Designing a minibinder against ribosomal protein uS9

The surface this binder covers is a patch of short helices and loops on uS9, a protein of the bacterial small ribosomal subunit. It mixes aromatic, small polar and charged side chains, and the 82-residue binder lays its second and third helices across it. All structures here are computed, and every change in binding is a model's prediction rather than a measurement.

The target sequence: MTQTYTYSVGKKKTASAQVRLFEGKGENMINDRKLSEYITRTDLFETVFSPLKLCKVDGSTYFTVEVEGSGEGSQAAAIAHGLAKALAEKDAGNRKVLKAAGLLTRDARKVERKKPGLKKARKSPSWSKR

The starting binder: GWRELIKFAKRIISISSNSEYAKFLKSQLKLIKKSKKKKKKKYINNFYTVVKKFSRELYKKGKISKKFIKSIFRIIDRLKAA

Backbone model:
Amino acid sequence: MTQTYTYSVGKKKTASAQVRLFEGKGENMINDRKLSEYITRTDLFETVFSPLKLCKVDGSTYFTVEVEGSGEGSQAAAIAHGLAKALAEKDAGNRKVLKAAGLLTRDARKVERKKPGLKKARKSPSWSKR
Amino acid sequence: GWRELIKFAKRIISISSNSEYAKFLKSQLKLIKKSKKKKKKKYINNFYTVVKKFSRELYKKGKISKKFIKSIFRIIDRLKAA
């Protein structure tokens, strides 16, 4: 049962999720429990499952996750972040979809000072005035 | 009502039984069945949400008709109003 997988780590607050993404059919597992049993809140289920669903690989890809720290909300976010990173690493097409959905963004507060005009293709205020 | 919604839920589960939504719905039904009275309403509200979302996904994929999904939503709205 030793399959190749894509490994990533997702984080949110003090929660950390070690994600292994596998090709093929298998059971999605979190801390040795089924996804459907580990998560009981619908909103957190959506958070965790959305990366696979957005990439349309929810029938051809599965994952295992070891997650720790913080509360269930932070854990779900950490898992989703790790899944998004693993999916983006596996296929560049996934990266575009996941980035558009905001699942690959880090906490923007950490490196806000991206103000040098040279980093933007144009420094024109031609974008919407408000 | 509730029995009718459960019939619809079992139908959408059977249509895509291997999907994570179907597995999650099954798990939610088990939670509702086993739950104490004071937690049951919370689990039922979660169940309504998942049924709506799963139905939308199946509708977008052409697996259920517009009439079918409208029936599900109407039953849920009626149950929530009670």

At the outset, the binder's E20, Y21 and F24 gather around target F45, with Y21 hydrogen-bonding to target E46 and K53. On the third helix, binder N46, T49 and V50 meet target T42. Each design is compared with the parent sequence, meaning the best one so far.

Can you say whether S27→V, K30→R and L31→R together raise binding? They do, by the prediction. All three lie on the second helix. V27 gives up serine's hydrogen bond to the backbone of target S36 but rests against both S36 and E37. R30 forms a salt bridge with target E37, where lysine had no lasting contact. R31 keeps leucine's contact with target T40 and adds hydrogen bonds to the backbone of E37 and I39. Arginine's reach and several hydrogen-bond donors plausibly suit this polar stretch, though no single mutation can take the credit. This design becomes the parent sequence.

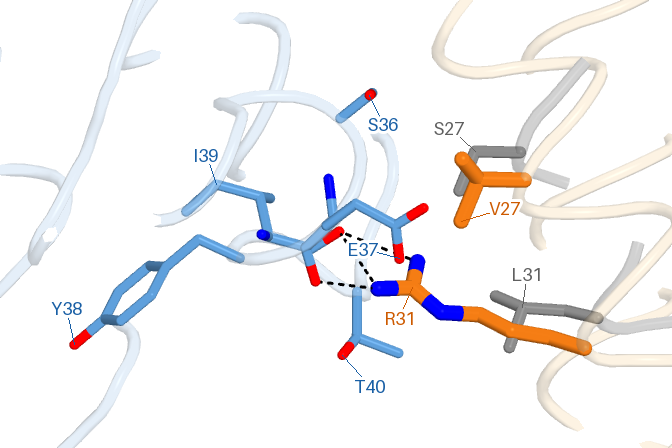
L31→R and S27→V beside target S36, E37, I39 and T40, with old side chains in gray, new ones in orange and target residues in blue. Each close-up shows one of several predicted models, with close polar atoms joined by dashes; the discussion ignores those that don't recur across predictions.

I'm tempted to drop the design with K7→R, T49→A, V50→G and K53→A. Would that mean missing a better binder? Yes, keep it; it is predicted to bind better. Position 7, on the first helix, stays off the target, while the other mutations shrink side chains on the third helix. A49 still lies against target T42, and G50 makes a backbone hydrogen bond to it where valine only grazed it. A53 has less contact with target E46 than lysine did. Binder N46 gains a hydrogen bond to T42, although a few second-helix contacts are lost. Smaller side chains may let the helix settle closer around T42. All four mutations are carried forward.

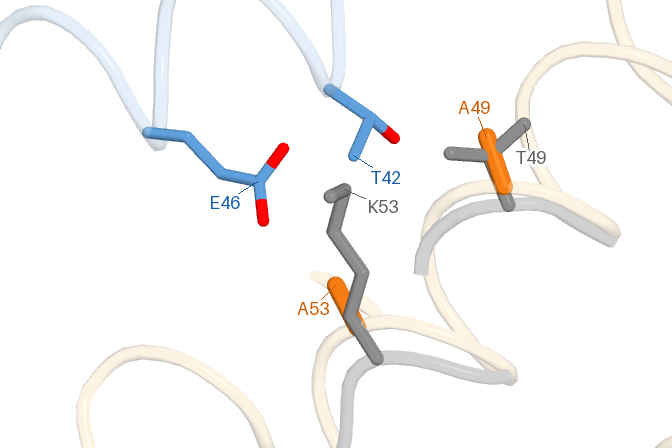
K53→A and T49→A with target T42 and E46.

Does N45→R strengthen the binder's hold on the target? No, predicted binding stays roughly where it was. Neither side chain at this third-helix position makes a lasting target contact, so the added charge has no evident partner. The parent sequence stands.

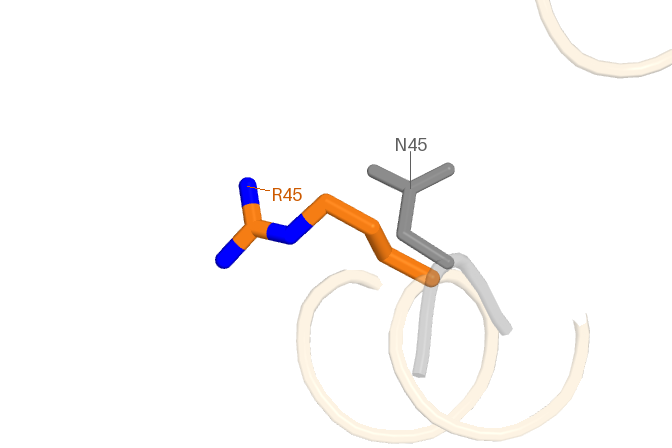
N45→R, with no target residue near enough to draw.

Can you say whether Y21→M with R31→K raises binding? It doesn't; it lowers predicted binding. M21 still sits against target F45, but without tyrosine's hydroxyl it loses the hydrogen bonds to target E46 and K53. K31 keeps the positive charge, yet loses the bond to the backbone of target E37 and only brushes T40. Either loss could explain the decline, and neither mutation is kept.

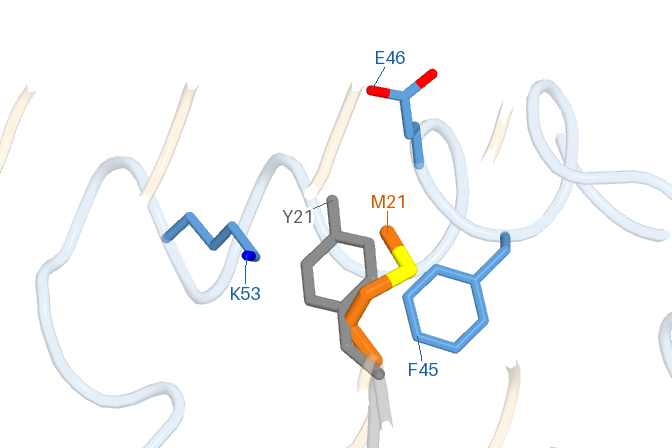
Y21→M with target F45, E46 and K53.

Suppose I drop the design with E20→D, Q28→F, G50→P and A53→M. Would I miss a better binder? No, drop it; predicted binding falls sharply, and the model finds no convincing way to place the binder. In the parent sequence, E20 hydrogen-bonds to target N28 and lies against F45 and F49, which the shorter aspartate may struggle to reach. Proline tends to disrupt helices and could upset G50's backbone bond to target T42. Positions 28 and 53 gain bulk where contact was light. Any of these could be responsible.

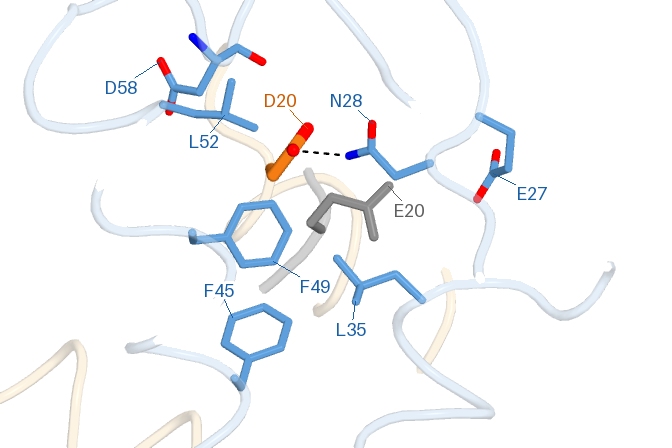
E20→D among target E27, N28, L35, F45 and F49.

Does R30→Q tighten the binder's grip? No, modelled binding hardly moves. Glutamine loses the salt bridge to target E37 and makes no replacement contact. That bridge therefore seems to contribute little, as is common for charge pairs exposed to water. R30 stays in the parent sequence.

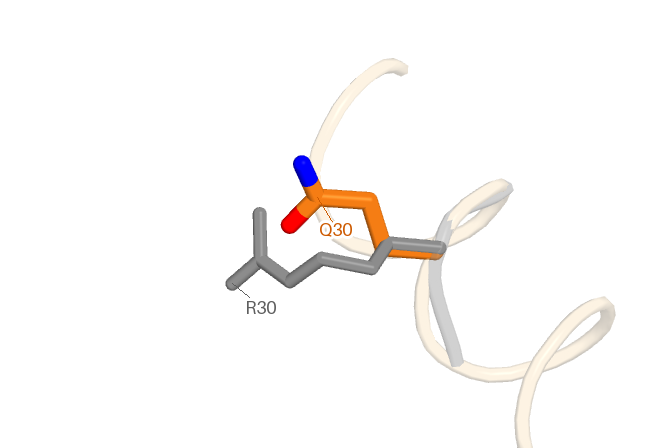
R30→Q, with the old binder laid onto the new pose and no target residue near enough to draw.

Would you say A49→K raises binding? It doesn't; predicted binding is flat. Lysine rests against target T42 just as alanine does, perhaps with its flexible tip turned toward solvent. Position 49 apparently need not be small, but the mutation is not kept.

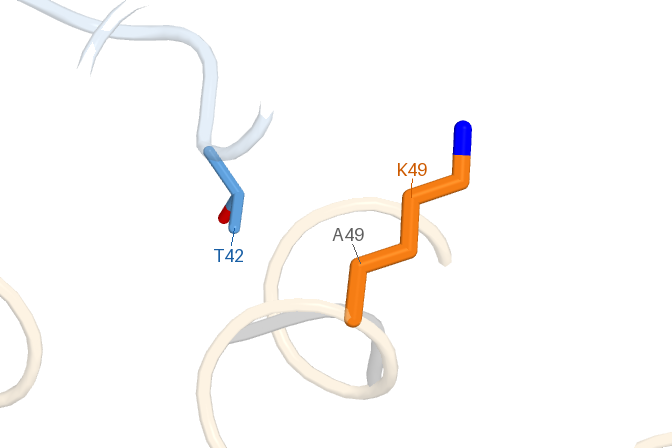
A49→K beside target T42.

I'm tempted to leave out the design with Y21→W, A49→S and G50→Y. Would I lose a better binder? No; it is predicted to bind much worse, with no reliable bound arrangement. Tryptophan lacks the hydroxyl that Y21 offers target E46 and K53, and tyrosine puts a large ring where G50's backbone meets target T42. Both are plausible causes. Serine seems less suspect, since threonine, alanine and lysine have all been accommodated at position 49.

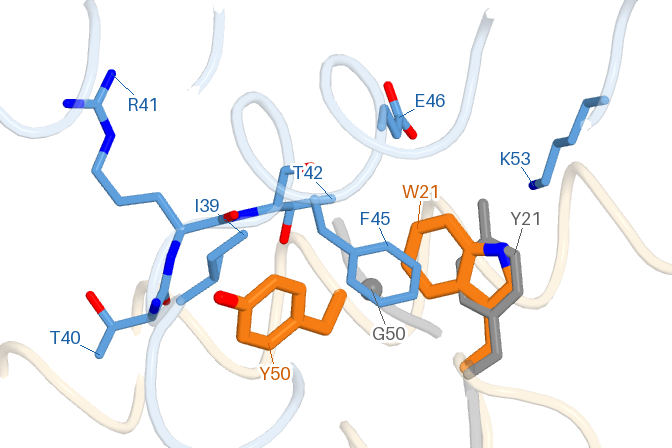
Y21→W and G50→Y with target T40, T42, F45, E46 and K53.

Does F24→K with A49→K strengthen the hold on the target? No, predicted binding gets far weaker, and the binder's placement becomes uncertain. Because A49→K alone changes little, F24→K is the likely cause. In the parent sequence, the F24 ring nestles among target I39, T40, T42 and F45. Lysine would replace that broad nonpolar face with a charge that is costly to bury. The parent sequence is unchanged.

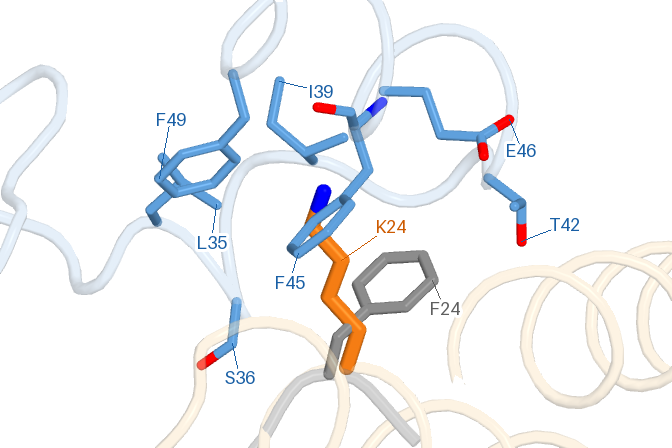
F24→K, laid onto the earlier design's pose, among target I39, T42, F45 and their neighbors.

Can you say whether E57→Y raises binding? It does, according to the model. This third-helix glutamate forms a salt bridge with target K53 but also sits near the like charge of target D58. Tyrosine lies against both and hydrogen-bonds to D58. Nearby, binder Y21 gains packing against target E46 and F49, and E20 regains L35, while F24 loses I39. Replacing a likely repulsion with a hydrogen bond and ring packing appears to be worth more than the salt bridge. Y57 joins the parent sequence.

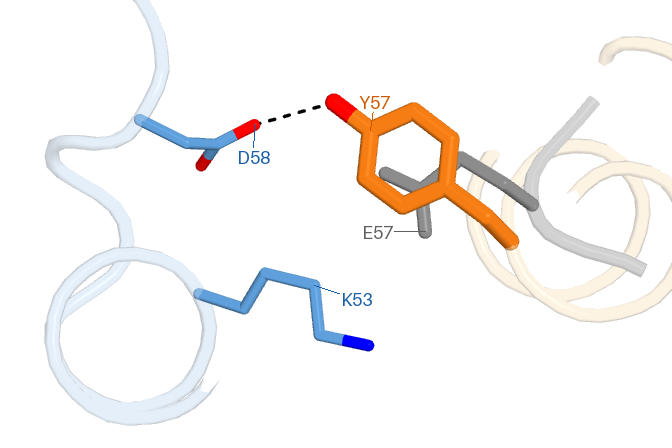
E57→Y with target K53 and D58.

If I drop R56→N from the panel, do I miss a better binder? No, it is expected to bind about the same. The third-helix arginine only skims target E46, and asparagine makes no lasting contact, so there seems to be little to lose. R56 remains.

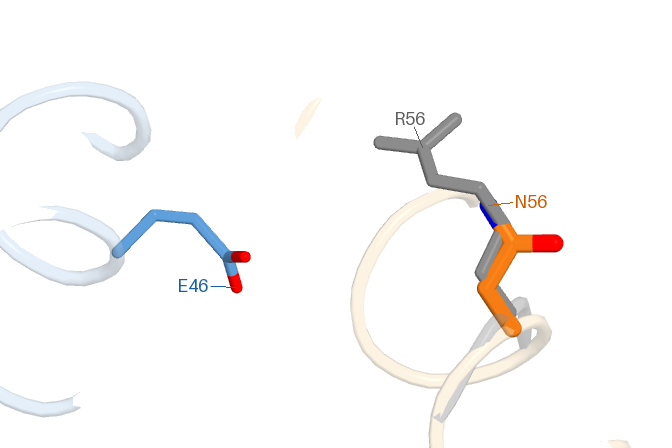
R56→N near target E46.

Does K42→R with A82→Q strengthen the binder's hold? Yes, it strengthens predicted binding. Binder position 42 is on the third helix and position 82 is the chain's end, and neither engages the target before or after. The contacts do not explain this gain. Both mutations enter the parent sequence.

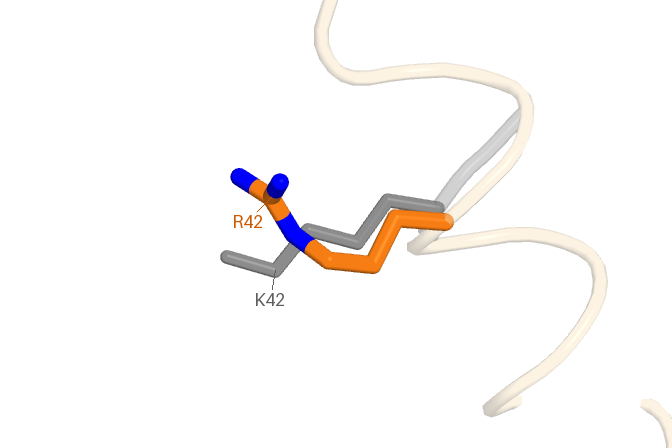
K42→R, with no target residue near enough to draw.

Would you say K23→Q, F24→Y, Q28→N and Y57→N together raise binding? They don't; they lower predicted binding greatly. Q23 loses the salt bridge to target E27, and N57 loses the hydrogen bond to target D58 and most of the contact with K53. Binder position 28 stays marginal, while E20 no longer packs against target N28. Y24 keeps much of phenylalanine's packing and adds hydrogen bonds to T42 and the backbone of target T40, R41 and T42. Those extra bonds do not rescue the design, though its failure cannot be pinned on one mutation. None is kept.

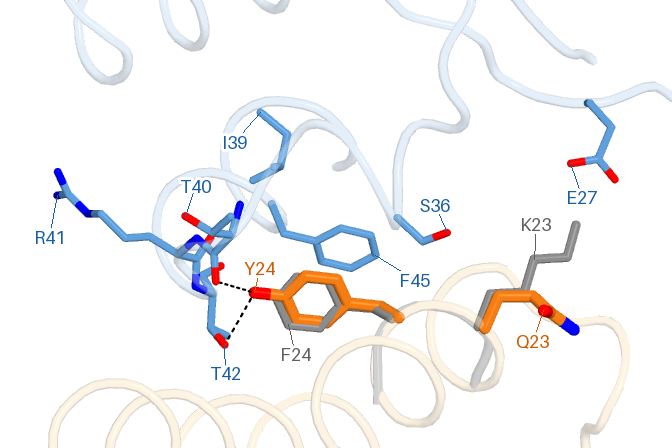
F24→Y and K23→Q with target E27, S36, T40, R41, T42 and F45.

I'm tempted to skip N18→E with K80→R. Would that mean missing a better binder? No; predicted binding declines steeply, leaving no trustworthy placement. N18, in the loop before the second helix, and K80, on the fourth, both lack lasting target contacts, so the interface offers no explanation. Asparagine may help cap the second helix, but that is conjecture. Both mutations are discarded.

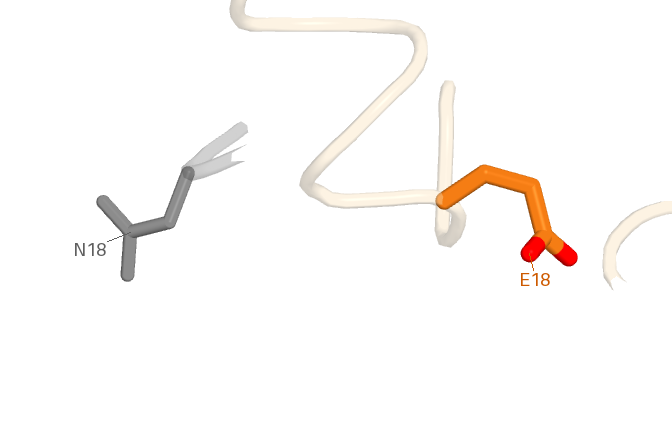
N18→E, laid onto the earlier design's pose, with no target residue near enough to draw.

Does K63→L improve the binder's grip? No, computed binding stays about level. In this loop after the third helix, neither lysine nor leucine engages the target, so the added nonpolar surface finds nothing there to cover. K63 stays.

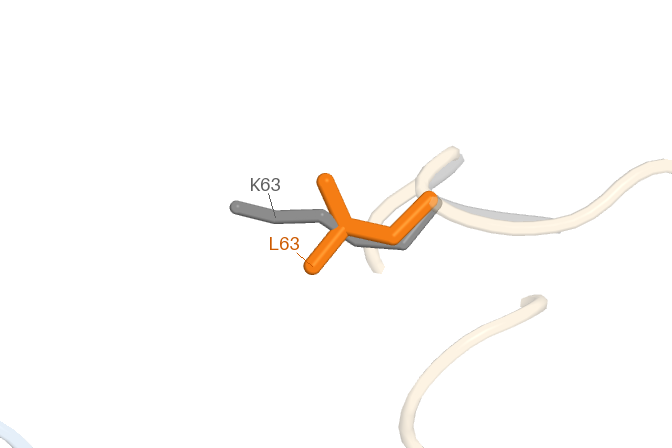
K63→L, with no target residue near enough to draw.

Can you say whether K38→G raises binding? It doesn't; the prediction is essentially unchanged. This third-helix position has no lasting target contact in either form. Glycine can destabilize a helix, but no cost to binding shows here. The parent sequence stands.

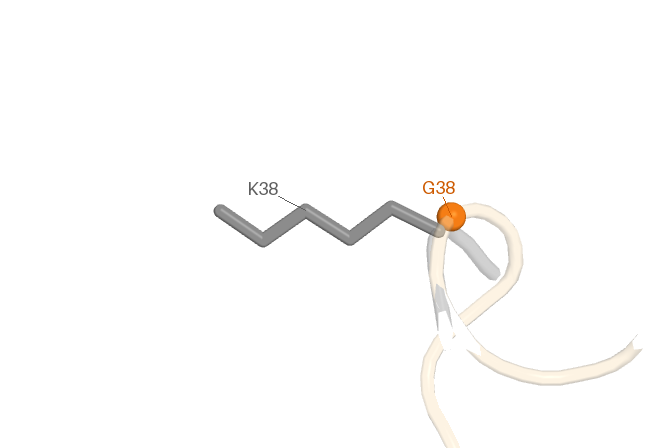
K38→G, with no target residue near enough to draw.

Suppose I drop the design with Y43→L, I44→T and K70→M. Would I miss a better binder? No, its predicted binding is about the same. Positions 43 and 44 on the third helix and 70 on the fourth make no sustained target contact before or after, which fits the flat result. None is carried forward.

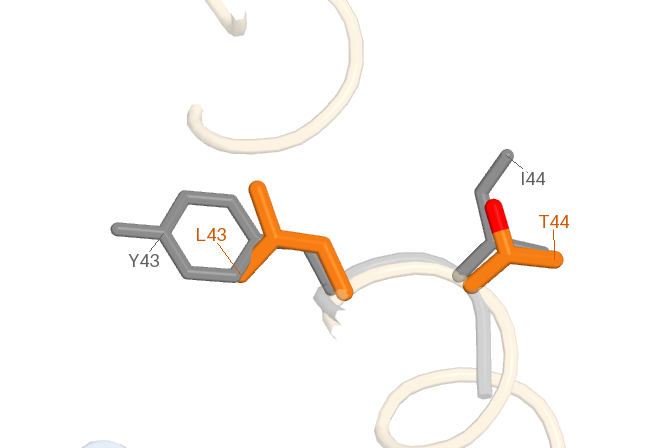
Y43→L and I44→T, with no target residue near enough to draw.

The best design overall carries K7→R, S27→V, K30→R, L31→R, K42→R, T49→A, V50→G, K53→A, E57→Y and A82→Q. It is predicted to bind far better than the starting binder, with a confidently modelled interface.

Its sequence: GWRELIRFAKRIISISSNSEYAKFLKVQLRRIKKSKKKKKKRYINNFYAGVKAFSRYLYKKGKISKKFIKSIFRIIDRLKAQ

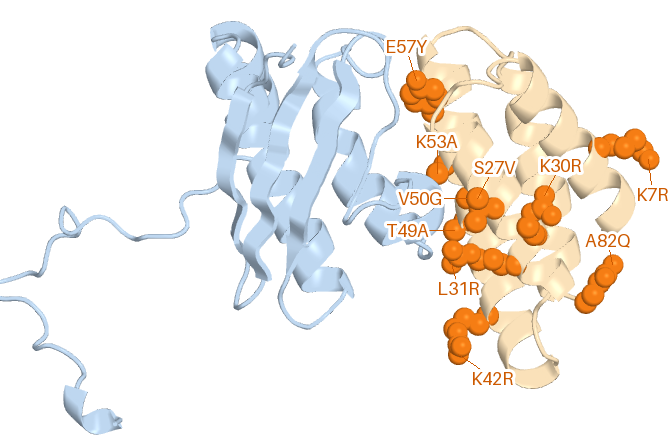
The whole final complex, with the target in pale blue, the binder in pale orange and side chains that differ from the start as orange spheres.

Against this target, the predictions favor an aromatic center: phenylalanine at binder position 24 between target T42 and F45, and tyrosine at 21, packing on target F45 and F49 while bonding to E46 and K53. Binder E20 and K23 accompany them, meeting target N28 and E27 respectively, though neither is tested alone. Around target T42, the favored combination is binder N46 with glycine at 50 and alanine at 53, while position 49 is tolerant. At the edges, the predictions favor valine at 27 and arginine at 31 along target S36 to T40, and, most directly, tyrosine at 57 against target K53 and D58.

They disfavor lysine at 24 and an acid at 57. Designs that replace Y21, or put proline or a large ring at 50, also fare worse, always alongside other mutations. The salt bridge from position 30 appears dispensable. Mutations away from the interface mostly leave predicted binding alone, but can move it either way for reasons the contacts do not reveal.